Reshaping a nanobody against a TusA family sulfurtransferase

The starting design is a 123-residue nanobody that lies across the strands and loops on one face of its target, a TusA family sulfurtransferase from Sulfolobaceae. All structures and binding outcomes here are computed, not measured.

Target sequence: MSSEPLKTREPDDTLDVIGESCPVPEMMAGKKLRKMKAGQVLEVLTDHQPAVDVTLPSLCKNLGYPYAVFKDGDVYKFRILKVG

Starting design: DVQLVESGGGLVQPGGSLRLSCAASGFTSSNSIMGWFRQAPGKEREFIGAIVVRGNVPFYAISEKGRFTISRDNSKNTLYLQMNSLRPEDTAVYYCAKADNVGNIDIDSFEYWGQGTLVTVSS

Predicted complex (target, then binder):
């Protein structure tokens, strides 16, 4: 059992952008989120550090969507909760 | 400034139900997240679920399996946890917590914590 909010929540959709660089991760995450419903979680799989540190967080903050980041091997799992 | 007060804990038999309340004093912006955690004896504090005030959107730890429901009454600035089909392993101190900003959510993002309310599930 984890104390971390989004860690054990299974994502409703997954976006695989491993190997892609900005702006692809955040652009495609935005497109996926627009088609999703409030309460759903998108998991973005990326190995691009600027996407994890800067552009995905900026997208989420601009949208008002909570997020969490987990690393699995060489890949980051960036989970975004759609609020509205 | 901001205070969270949990209530509604007590002794309940297995299979029973209990509704916990968390009254928040002070202003709660739409960018806030309010959540429930619990800590059983000898265990680490664990996340149950939370609600994003904007849009009134709940989300839960996967382990809850639909027995618990989180809701919030905006007019009373009160968060609720409805617990059904209670089991002895649900015995814990239940904590209400609040994070002021929507963003990276981890346990450290929850800046305000209540004192907790004890729930005991025993026959």
């Amino acid at each position: 059992m984890s104390s971390e909010p989004l860690k054990t929540r299974e994502p409703d959709d997954t976006l695989d952008v491993i190997g892609e660089s900005c702006p692809v991760p955040e652009m495609m995450a935005g497109k996926k989120l627009r088609k999703m419903k409030a309460g759903q979680v998108l998991e973005v799989l990326t190995d691009h550090q600027p996407a994890v540190d800067v552009t995905l967080p900026s997208l989420c903050k601009n949208l008002g969507y909570p997020y969490a980041v987990f690393k699995d091997g060489d890949v980051y799992k960036f989970r975004i909760l759609k609020v509205g | 400034d901001v205070q969270l007060v949990e209530s509604g804990g007590g002794l309940v038999q297995p299979g029973g139900s209990l509704r916990l309340s968390c009254a928040a004093s002070g202003f709660t912006s739409s960018n806030s997240i309010m959540g429930w955690f619990r800590q059983a004896p000898g265990k680490e504090r664990e996340f149950i679920g939370a609600i994003v005030v904007r849009g009134n959107v709940p989300f839960y730890a996967i382990s809850e399996k639909g027995r618990f429901t989180i809701s919030r009454d905006n007019s009373k600035n009160t968060l609720y946890l409805q617990m059904n089909s209670l089991r002895p392993e649900d015995t814990a101190v239940y904590y209400c917590a609040k994070a002021d900003n929507v963003g990276n959510i981890d346990i450290d993002s929850f800046e305000y914590w209540g004192q907790g309310t004890l729930v005991t599930v025993s026959s």

Residues are numbered sequentially along each chain, without an antibody numbering scheme. The binder's CDR3 loop runs beside a target strand, where its Gly103 and Ile105 form backbone hydrogen bonds with target Tyr67. In CDR2, Val57 rests on target Ala38 and Val83, and Phe59 on target Pro5, Leu6 and Leu81. The framework meets the target's N-terminal tail.

Round 1 starts in CDR3. If the binder is given p.Asn104Asp, it is predicted to bind the target worse. Asn104 lies against target Tyr67, but the variant cannot be placed on the target reliably, so its contacts are unknown. The two side chains are nearly the same shape, which suggests that the new negative charge is responsible. Asn104 stays.

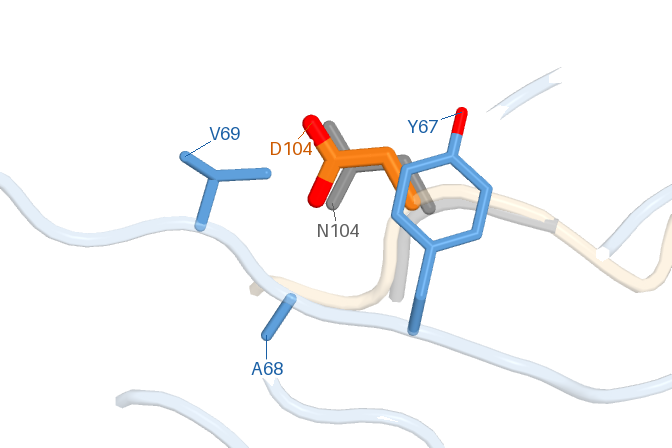
The p.Asn104Asp swap near target Tyr67, Ala68 and Val69, with the old side chain gray, the new one orange and target residues blue. In every panel, a dashed line is a polar contact in that particular model; the description keeps to bonds found in a majority of the models.

Round 2 sets p.Gly103Asn, also in CDR3, against the best design so far: they are predicted to bind about the same. Glycine's backbone hydrogen bond to target Tyr67 gives way to asparagine's packing against target Lys61 and Tyr67. Binder Val102 and Asn104 pick up backbone bonds to Tyr67, while some nearby packing is lost. The changes seem to cancel, and Gly103 stays.

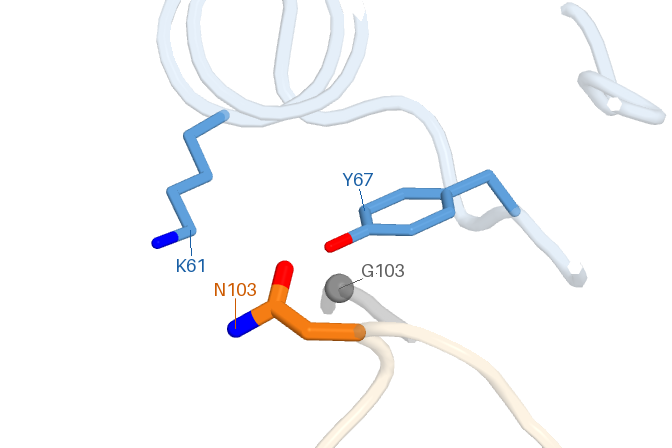
The p.Gly103Asn swap with target Lys61 and Tyr67.

In round 3, p.Asp106Asn makes for a better predicted binder. The CDR3 aspartate sits close to target Glu4, putting two negative charges together. Asparagine only grazes target Glu4 and Pro5, so the gain probably comes from removing repulsion while keeping a polar side chain. The swap is kept.

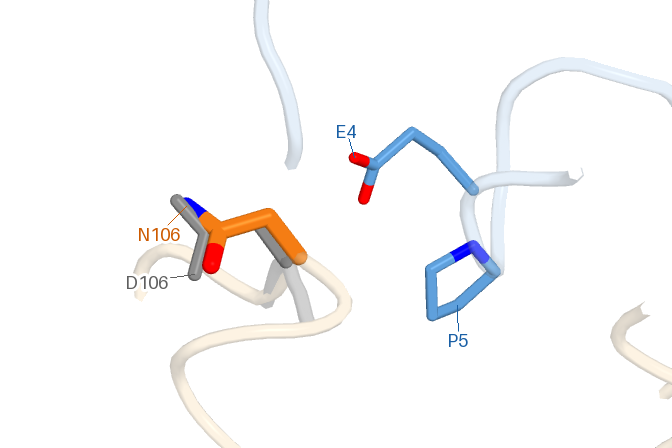
The p.Asp106Asn swap with target Glu4 and Pro5.

What p.Asn104Val does to predicted binding in round 4 is leave it about as is. Valine leans on target Tyr67 as asparagine does, though binder Phe59 loses touch with target Pro5. Position 104 apparently has no special need for an amide. The swap is not adopted.

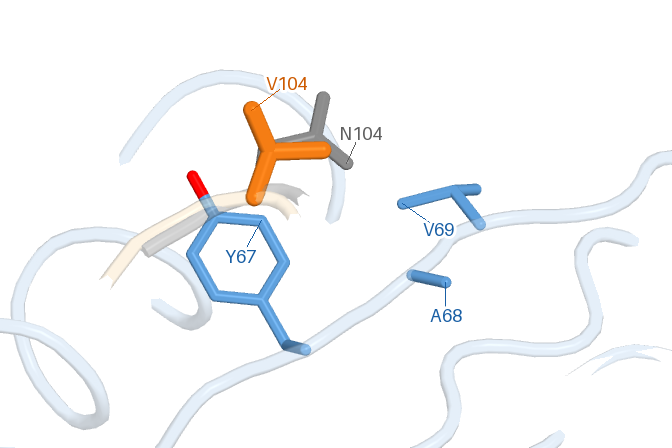
The p.Asn104Val swap with target Tyr67, Ala68 and Val69.

Round 5 moves to CDR2. Given p.Val57Leu, the binder is expected to bind worse. The longer leucine keeps target Val83 and trades Ala38 for Gly39 and Leu81. Elsewhere, binder Phe59 and Ile62 lose target Pro5 and Glu10 respectively, while binder Val102 gains target Gly64. These mixed changes do not clearly explain the drop. Val57 stays.

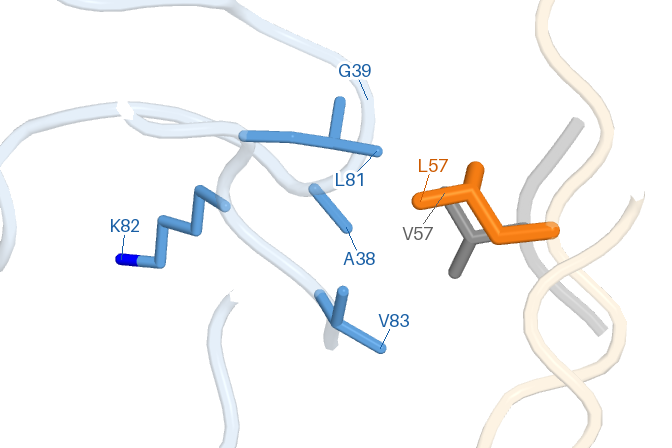
The p.Val57Leu swap with target Ala38, Gly39, Leu81 and Val83.

Round 6 is p.Val57Ser versus the best design so far: the variant is predicted to bind more weakly. Valine covers target Ala38 and Val83, whereas the small, polar serine makes no lasting contact. Lost hydrophobic packing is the likely cost, despite a new hydrogen bond from binder Arg54 to the backbone of target Gly84. The swap is dropped.

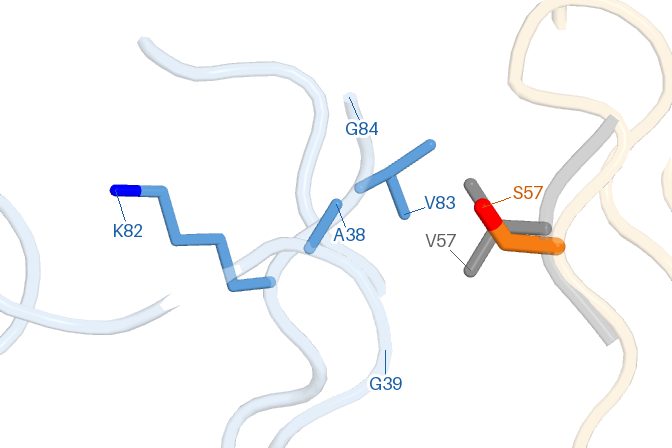
The p.Val57Ser swap with target Ala38, Val83 and Gly84.

Against the target, round 7's p.Gly55Ala makes for a better binder in the prediction. This CDR2 glycine has no stable contact, while alanine reaches target Val83. The added packing plausibly outweighs the loss of binder Arg54's hydrogen bond to target Gly64 and Phe59's contact with target Pro5. Ala55 is carried forward with Asn106.

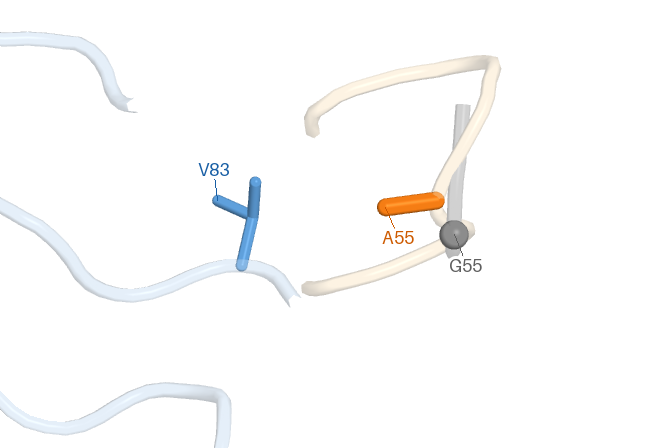
The p.Gly55Ala swap with target Val83.

In round 8, what p.Phe59Tyr does to computed binding is weaken it. The CDR2 ring still touches target Leu6 and Leu81, and now Arg9 too. Other contacts appear, but binder Phe47 loses a backbone hydrogen bond with target Ser2, and binder Val57 comes off target Val83. Accommodating the hydroxyl may shift how the binder sits. Phe59 stays.

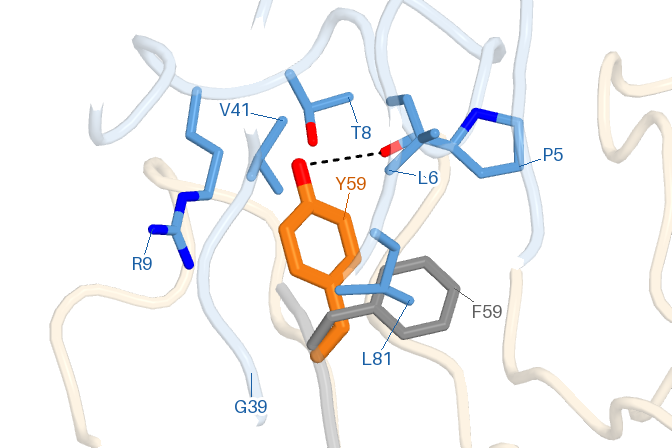
The p.Phe59Tyr swap with target Leu6, Arg9 and Leu81.

If the binder is given p.Asn106Ile, as in round 9, it is predicted to bind worse. Both side chains merely brush target Glu4 and Pro5, and binder Phe59 even regains Pro5, so the contacts offer little explanation. Perhaps a greasy side chain is a poor neighbor for the charged glutamate. Asn106 stays.

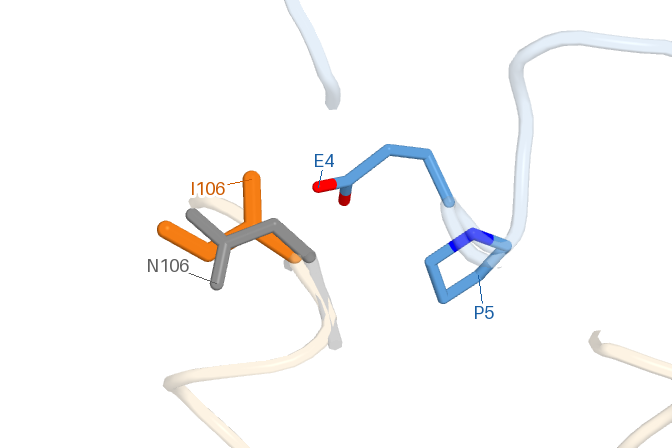
The p.Asn106Ile swap with target Glu4 and Pro5.

So to round 10, p.Ala55Ser versus the best design so far: their modelled binding is about the same. Serine preserves the packing against target Val83 and adds a hydrogen bond to its backbone. A hydroxyl must give up water to make such a bond, which may cancel the benefit. Ala55 stays.

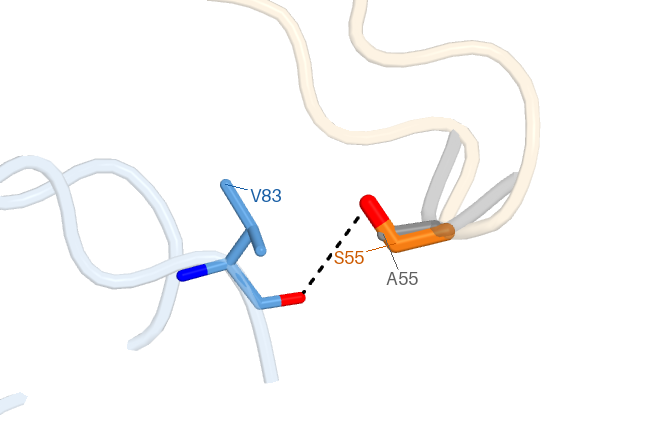
The p.Ala55Ser swap with target Val83.

In round 11, p.Ile105Val makes for a worse predicted binder. This CDR3 position keeps its backbone bond with target Tyr67 and its contact with Pro66, but now touches target Pro5 instead of Leu6. Isoleucine's extra carbon probably fills the hydrophobic space between Leu6 and Pro66 better. Ile105 stays.

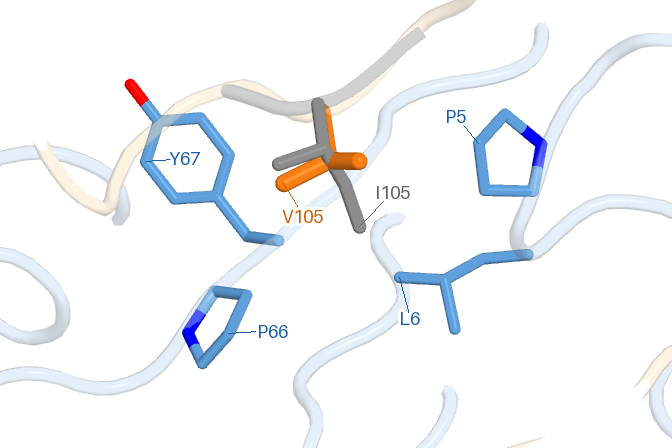
The p.Ile105Val swap with target Pro5, Leu6, Pro66 and Tyr67.

Round 12 tries p.Asn104Asp with Ala55 and Asn106 in place, and what it does to predicted binding is weaken it. Aspartate rests against target Tyr67 just as asparagine does, so the contacts do not explain the difference. Since neutral valine is tolerated here, charge remains the likeliest cause. The swap is dropped.

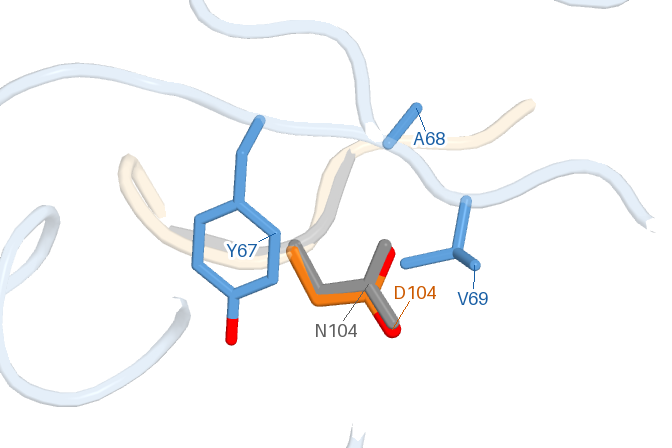
The p.Asn104Asp swap with target Tyr67, Ala68 and Val69.

If the binder is given p.Ala55Asn/p.Asn104Asp/p.Asp108Glu, in round 13, it is expected to bind far worse. Asn55 keeps alanine's contact with target Val83 and hydrogen bonds to its backbone, Asp104 stays against target Tyr67, and CDR3 position 108 has no consistent contact before or after. Asp104 is unfavorable alone and may contribute, but the large drop cannot be assigned to one swap. None is kept.

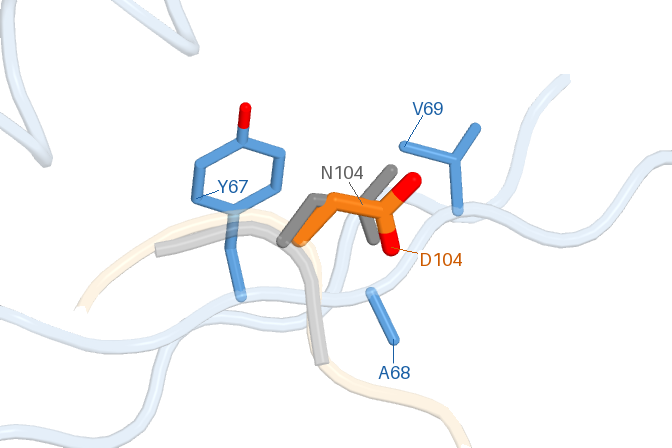
The p.Asn104Asp swap from round 13, with target Tyr67, Ala68 and Val69.

Round 14 sets p.Val57Leu against the best design so far: the variant is predicted to bind tighter. Leucine holds target Val83 and exchanges Ala38 for Gly39, while binder Ala55 loses its own contact with Val83. The only sequence difference from round 5, where this swap fares worse, is alanine in place of glycine at 55. The less flexible alanine may shape CDR2 so that leucine fits, though the contacts do not establish this. A swap's value can depend on its neighbors, and here Leu57 is kept.

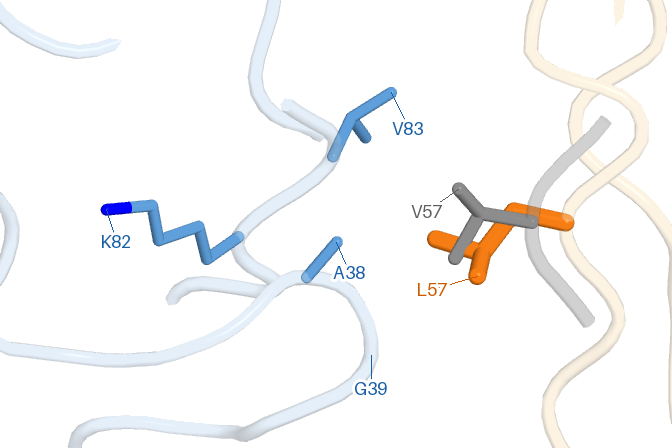
The p.Val57Leu swap with target Ala38, Gly39, Lys82 and Val83.

In round 15, p.Leu57Tyr/p.Asn101Gly/p.Ser109Glu makes for a better predicted binder. Tyrosine retains leucine's contacts with target Gly39 and Val83, adds Ala38 and Gly84, and hydrogen bonds to the Gly39 backbone. CDR3 positions 101 and 109 have no persistent target contact in either form. Elsewhere, binder Val52 meets target Pro66, and binder Tyr60 and Asn106 gain hydrogen bonds to target Arg9 and Glu4 respectively. Tyrosine's broad ring and polar tip offer the most visible explanation, but the other swaps could act through loop shape or charge, so the credit stays with the set. All three are kept.

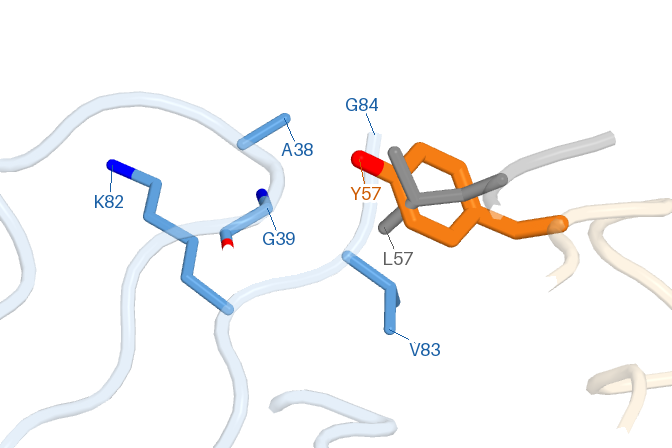
The p.Leu57Tyr swap with target Ala38, Gly39, Val83 and Gly84.

What p.Ala55Tyr/p.Gly103Trp/p.Asn104Tyr does to predicted binding in round 16 is weaken it greatly. Beforehand, binder Ala55 just skims target Gly84, while Gly103 hydrogen bonds with target Tyr67 and Asn104 lies against it. With three aromatics in their place, no dependable bound arrangement emerges. Crowding is a reasonable guess, but no single swap can be blamed. All three are dropped.

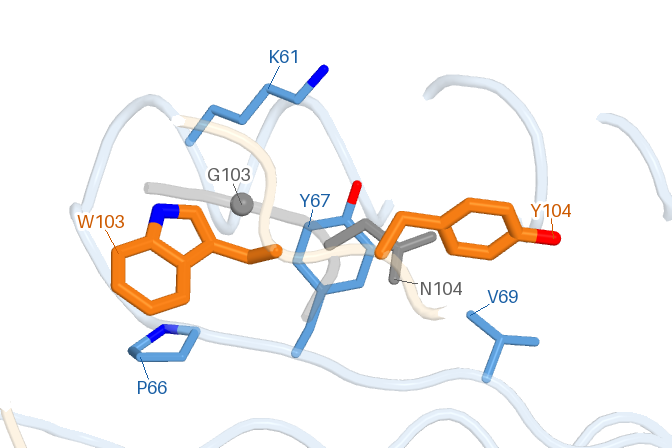
The p.Gly103Trp/p.Asn104Tyr swaps with target Lys61, Pro66, Tyr67 and Val69.

The best design overall comes from round 15 and differs from the start by p.Gly55Ala/p.Val57Tyr/p.Asn101Gly/p.Asp106Asn/p.Ser109Glu. It is predicted to bind far better than the starting design, and its interface is modelled with confidence.

Final design: DVQLVESGGGLVQPGGSLRLSCAASGFTSSNSIMGWFRQAPGKEREFIGAIVVRANYPFYAISEKGRFTISRDNSKNTLYLQMNSLRPEDTAVYYCAKADGVGNINIDEFEYWGQGTLVTVSS

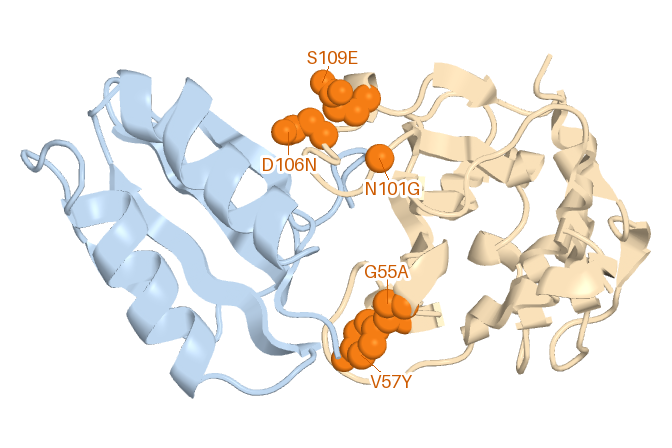
The whole final complex, with the target pale blue, the binder pale orange and side chains that differ from the start as orange spheres.

The predictions favor a binder whose CDR3 backbone pairs with target Tyr67, with isoleucine rather than valine at 105 to reach target Leu6 as well as Pro66. Binder position 106, beside target Glu4, does best neutral and polar: asparagine beats both aspartate and isoleucine. Position 104 accepts asparagine or valine, and position 103 glycine or asparagine.

In CDR2, they favor a small alanine or serine at 55, phenylalanine at 59 against target Leu81, and enough side chain at 57 to cover the patch around target Gly39 and Val83. Leucine helps there only with Ala55 present, and tyrosine does better still when accompanied by Gly101 and Glu109. The binder choices to avoid are aspartate at 104 or 106, serine at 57, tyrosine at 59, and bulky aromatics placed together at 55, 103 and 104.